# Shaping a nanobody against a Geomonas DUF4160 protein

A methionine at the very start of the chain marks this site on a DUF4160 domain-containing protein from Geomonas. Its flexible, greasy side chain lies near strands bearing hydrophobic and aromatic residues.

Target sequence: MPIISMFFGVIVYMFSHEEKGPSPPHVHAAYGDDYAIFSIQDGVLLEGKLPENKQILVQAWIEIHKEDLQADWCLAVSGQTPLPIKPLD

Starting nanobody: QVQLVESGGGSVQAGGSLRLSCAASGQTSSIAFMGWFRQAPGKEREGVAALVTDSGNTYYADSVKGRFTVSLDNAKNTVYLQMNSLKPEDTALYYCAAFVYVTRTRYGWRLKPYWGQGTQVTVSA

All structures here are computed, and every verdict on binding reflects a model's rating of the predicted interface, not a measurement. Numbering is sequential along each chain, not by an antibody scheme. Mutations are always in the binder, and each mutant is made from and compared with the current lead, the best design so far.

## CDR2, CDR3 and the target's N-terminal region

Q: How does Y59L + W109Y fare against the starting design?

A: It outperforms it in silico and becomes the current lead. In CDR2, Leu59 keeps the tyrosine's contacts with target Ile3 and Pro84 and adds Ser5 and Met6, suggesting that a branched chain fits this hydrophobic patch. In CDR3, Tyr109 rests on target Phe15 as tryptophan did. Either mutation could be responsible.

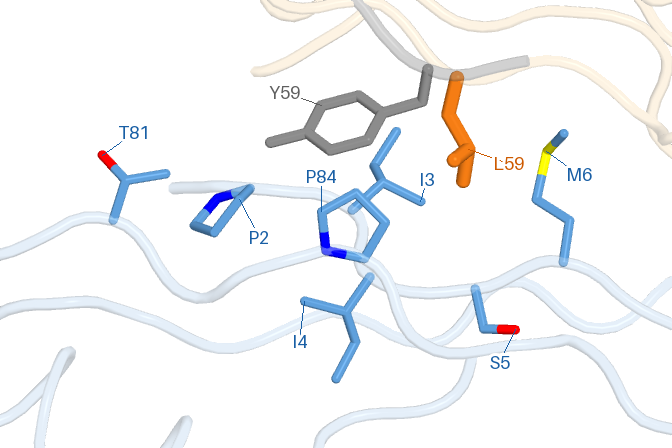
Y59L near target Ile3, Ser5, Met6 and Pro84, with the old side chain gray, the new one orange and target residues blue. The close-ups each come from a single predicted structure, whose polar contacts are dashed; only those that persist from model to model count as bonds in the text.

Q: What follows from F33K + L59Y?

A: The mutant is far inferior by the score, and the model cannot place it reliably. Phe33 in CDR1 had covered target Met1, Ile3 and Ile11. Since the starting design accommodates Tyr59, the likelier cause is lysine's charge on this greasy surface.

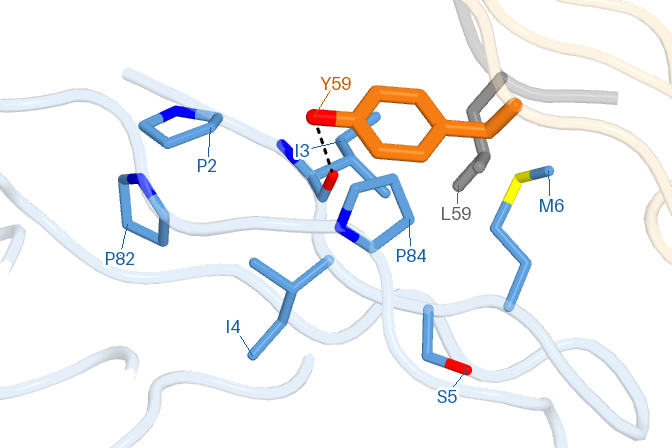
L59Y near target Ile3, Ser5, Met6 and Pro84.

Q: What about V52D + R110E?

A: This pair is superior by the score and is carried forward. Asp52 in CDR2 grazes target Met1 and Pro2, much as valine did, while Glu110 in CDR3 inherits arginine's packing on target Tyr35. Charge may matter, but these contacts do not explain the gain.

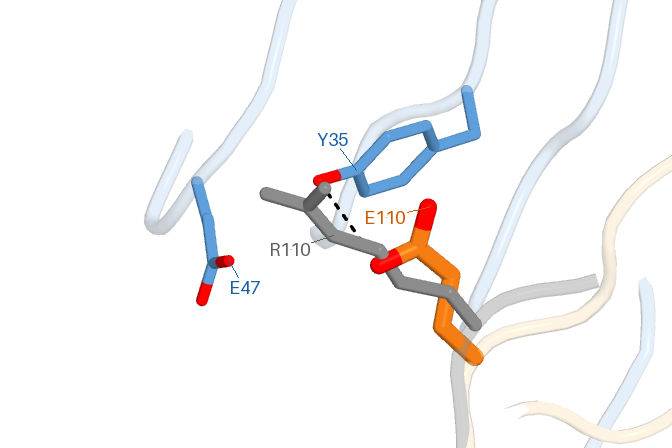
R110E beside target Tyr35 and Glu47.

Q: How does F99Y + L111I in CDR3 compare?

A: It roughly ties in silico, so the current lead stays. Phe99 packed on target Ile11, whereas tyrosine only brushes Ile11, Ala30 and Gly32. Ile111 keeps target Met1 and Tyr13 but trades Phe15 for Ala30. New backbone hydrogen bonds elsewhere bring no net benefit.

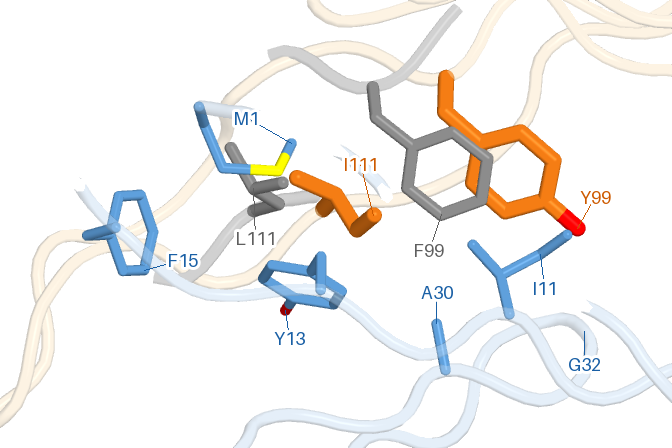
L111I + F99Y among target Met1, Ile11, Tyr13, Phe15 and Ala30.

Q: And F99Y + Y101R?

A: Again the result is about level, and neither mutation is kept. Tyr99 shifts from target Ile11 to Ala30. Arg101 gives up tyrosine's packing on target Met1 and Phe15 and finds no lasting partner, suggesting that this CDR3 ring is dispensable.

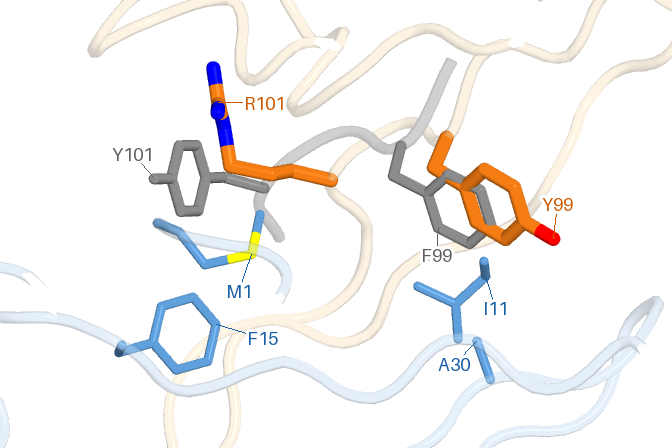
F99Y + Y101R near target Met1, Ile11, Phe15 and Ala30.

Q: What does L59D + L111P do?

A: It underperforms badly in silico, leaving no trustworthy binding mode. Leu59 had lain on the target's Ile3 patch, and Leu111 on target Met1, Tyr13 and Phe15. Aspartate is costly to bury and proline constrains the loop, so either could be to blame.

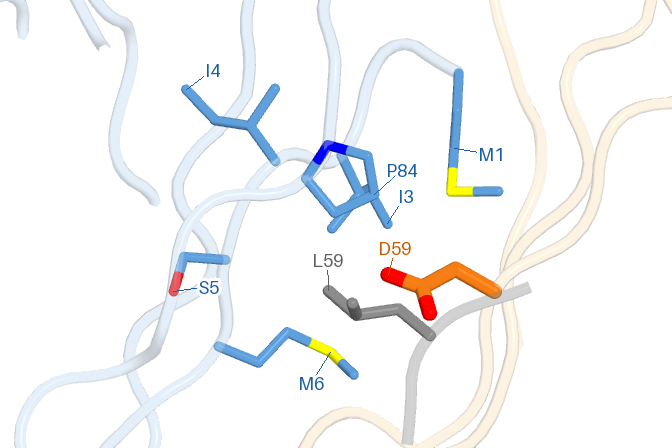
L59D near target Ile3, Ser5, Met6 and Pro84.

## CDR3 and the surface around target Glu47

Q: How does Y101W + Y107F turn out?

A: It is inferior by the score. Trp101 still touches target Met1 and Phe15. Phe107 retains target His26, Ile37, Leu46 and Glu47, swaps Ser23 for Pro24, and makes a backbone hydrogen bond with His26. The missing hydroxyl or added bulk may hurt, but the contacts show no clear cause.

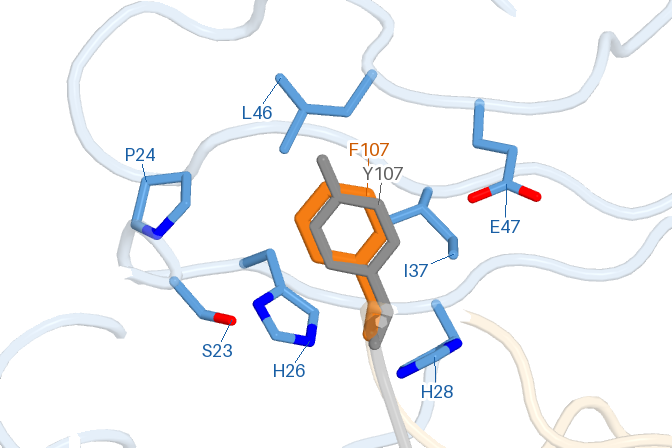
Y107F among target Ser23, Pro24, His26, Ile37, Leu46 and Glu47.

Q: What comes of A32V + R104I?

A: The mutant underperforms in silico. Val32 in CDR1 loses alanine's light touch on target Met1. Ile104 merely grazes target Lys20, where arginine had formed a salt bridge with target Glu47. Binder Glu110 now sits near that same acid, so attraction plausibly gives way to repulsion.

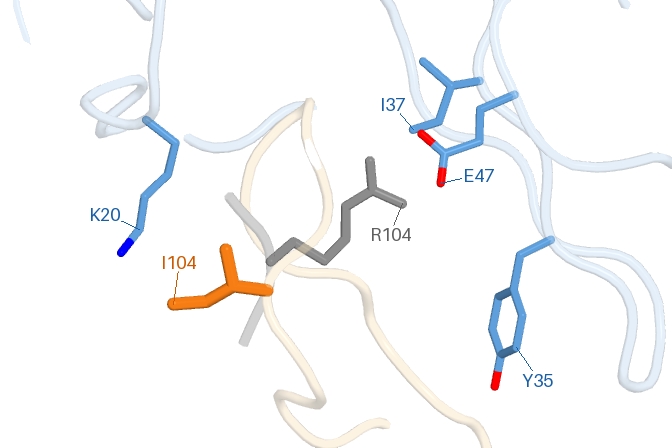
R104I near target Lys20, Tyr35 and Glu47.

Q: Where does D54V + E110Q land?

A: About even by the score, and it is not adopted. Val54 in CDR2 drops a faint contact with target Met1, while Gln110 keeps target Tyr35 and adds Ile37. Arginine, glutamate and glutamine all pack on Tyr35, so that contact seems to rely on a long side chain more than on charge.

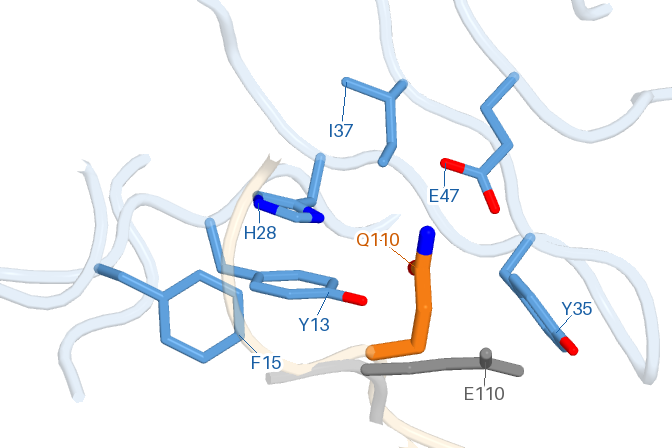
E110Q beside target Tyr35, Ile37 and Glu47.

Q: What is the effect of D52Y + Y107L?

A: It is far inferior by the score, with no dependable docked arrangement. Tyr107 had spanned target Ser23, His26, Ile37, Leu46 and Glu47, an area leucine may be unable to cover. Tyr52 could also crowd target Met1 and Pro2, which aspartate only skimmed.

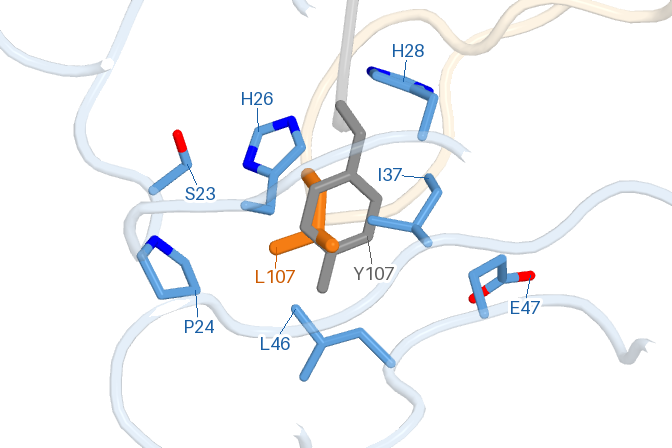
Y107L near target His26, Ile37, Leu46 and Glu47.

## Around target Met1 and Phe15

Q: Each has been tried alongside F99Y, so how does Y101R + L111I do?

A: Together they outperform the current lead in silico and replace it. Both positions let go of target Phe15, but Arg101 keeps Met1, and Ile111 keeps Met1 and Tyr13. Binder Phe33 gains target Tyr13, and binder Thr105 gains target Glu47. The benefit may come from this wider resettling, or F99Y may have masked it earlier.

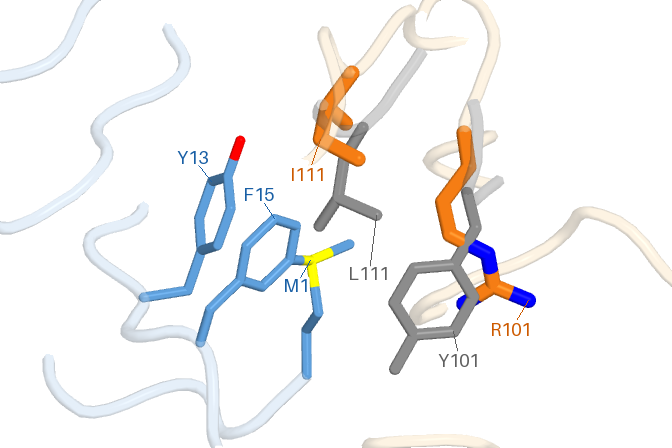
L111I + Y101R beside target Met1, Tyr13 and Phe15.

Q: What happens with L51E + D52N in CDR2?

A: It underperforms by a wide margin in silico. Glu51 loses leucine's slight contact with target Ile3. Asn52 preserves the hydrogen bond that aspartate now makes to the target Met1 backbone, but packs on Pro2 instead. Binder Phe99 also leaves target Ala30. A charge at 51 may disturb the loop's support.

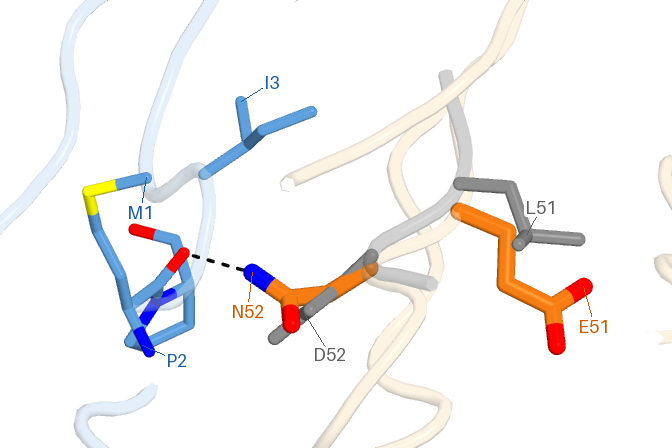
D52N + L51E near target Met1, Pro2 and Ile3.

Q: How does G108K in CDR3 perform?

A: It is far inferior by the score. Glycine barely reached target Phe15 and Glu18, whereas lysine forms a salt bridge with target Glu19. However, binder Arg101 leaves target Met1, and binder Glu110, though now hydrogen-bonded to target Tyr35, approaches the like charge of Glu47. The loop probably needs glycine's flexibility or small size.

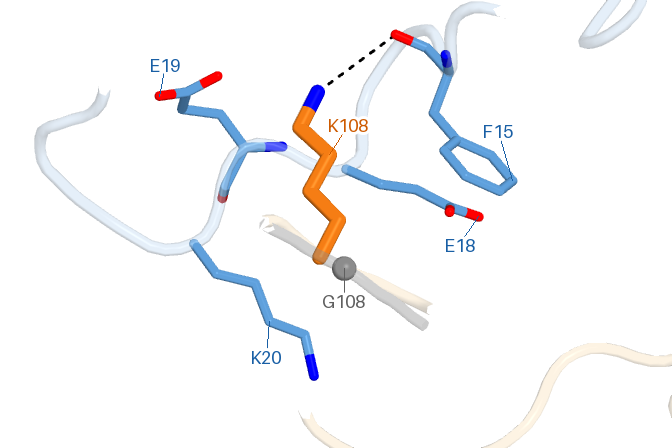
G108K near target Phe15, Glu18 and Glu19.

Q: What does D52N do alone?

A: It underperforms in silico, though less than with L51E, which suggests that mutation added its own cost. The hydrogen bond to the target Met1 backbone survives, but packing on Met1 goes. Aspartate's charge may suit the target's positively charged amino terminus.

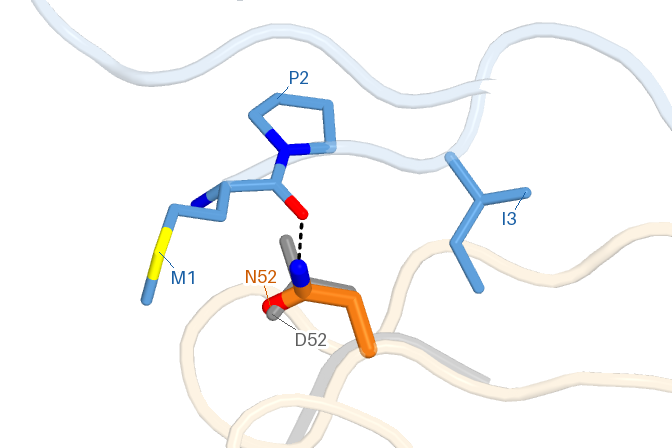
D52N beside target Met1, Pro2 and Ile3.

## The CDR2 patch and the edges of the interface

Q: How does L59M + T105V compare?

A: By the score, it is inferior. Met59 keeps target Ile3 and Pro84 but exchanges Ser5 and Met6 for Ile4. Val105, lacking threonine's hydroxyl, moves from target Glu47 to Tyr35. Binder Arg106 gains a salt bridge to Glu47, but lost packing elsewhere on target Ile11, Ala30 and Asp33 may outweigh it.

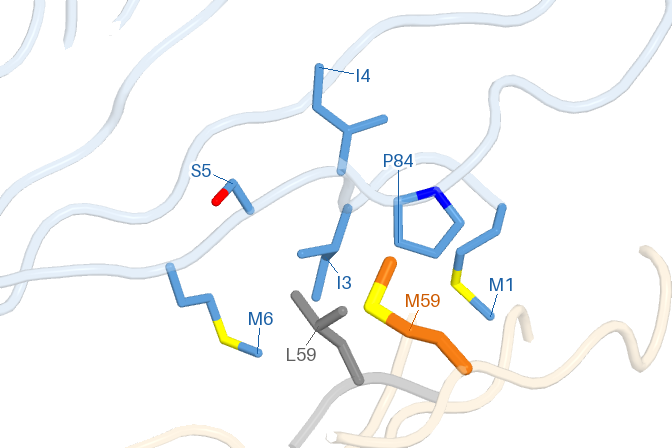
L59M near target Ile3, Ile4, Ser5, Met6 and Pro84.

Q: What results from P113A in CDR3?

A: It outperforms in silico and becomes the current lead. Proline packed on target Asp33, while alanine only skims Gly32 and Asp33, and binder Arg101 slips off target Met1. Contacts cannot account for the gain, which may come from a freer backbone.

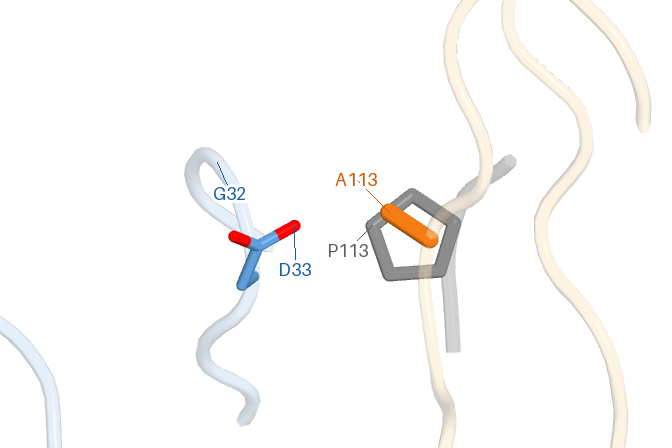
P113A beside target Gly32 and Asp33.

Q: What about T58P + T103S?

A: The mutant is superior by the score and is kept. Neither position, in CDR2 and CDR3 respectively, touches the target consistently before or after. Binder Phe33 and Tyr109 gain packing on target Met1, and binder Arg104 forms a salt bridge with target Glu19, suggesting an indirect effect through loop shape.

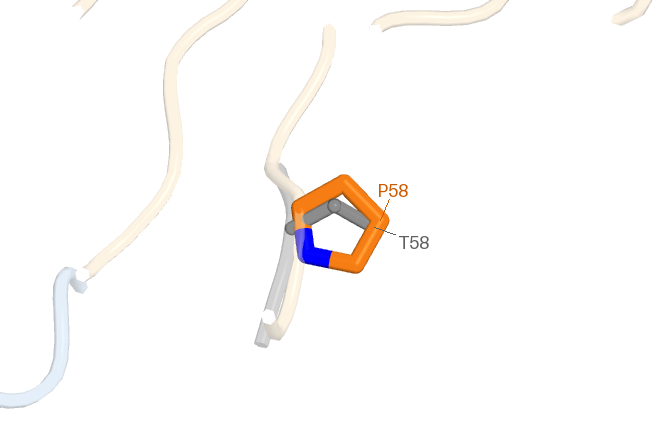
T58P, with no target residue close enough to be drawn.

## The whole interface

That mutant is the best overall, far superior to the start by the score, with a confidently predicted interface. It carries V52D + T58P + Y59L + Y101R + T103S + W109Y + R110E + L111I + P113A.

Final nanobody: QVQLVESGGGSVQAGGSLRLSCAASGQTSSIAFMGWFRQAPGKEREGVAALDTDSGNPLYADSVKGRFTVSLDNAKNTVYLQMNSLKPEDTALYYCAAFVRVSRTRYGYEIKAYWGQGTQVTVSA

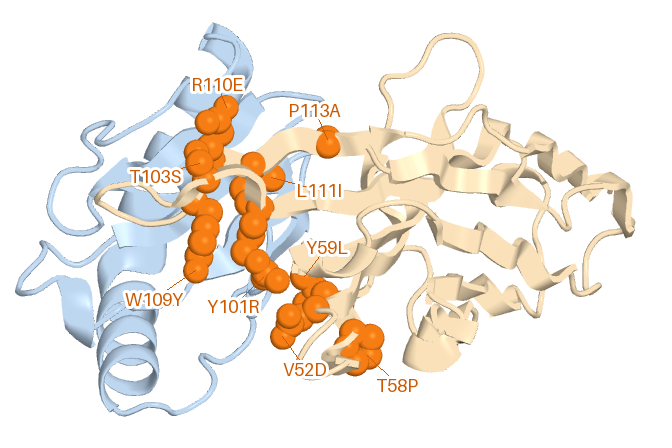
The final complex, with the target pale blue, the binder pale orange and side chains that differ from the start as orange spheres.

The predictions favor hydrophobic cover for the target's N-terminal region and neighboring strands: binder Phe33 over Met1, Ile3, Ile11 and Tyr13, Leu59 on Ile3 and Pro84, and Phe99 on Ile11 and Ala30. At the target Met1 backbone, they prefer aspartate to asparagine at binder position 52.

In CDR3, they favor Tyr107 against target Ile37 and Leu46, an aromatic at 109 on target Phe15, and a long side chain at 110 on target Tyr35. Arg104 and Thr105 supply polar partners for target Glu19 and Glu47, while Gly108 and Ala113 appear to allow a suitable loop shape.

The modelled outcomes argue against lysine at 108 and, less directly because they were tried in pairs, against charges at 33, 51 or 59, proline at 111, a bulky ring at 52 and loss of the ring at 107. An added salt bridge is no guarantee of better predicted binding when the surrounding packing suffers.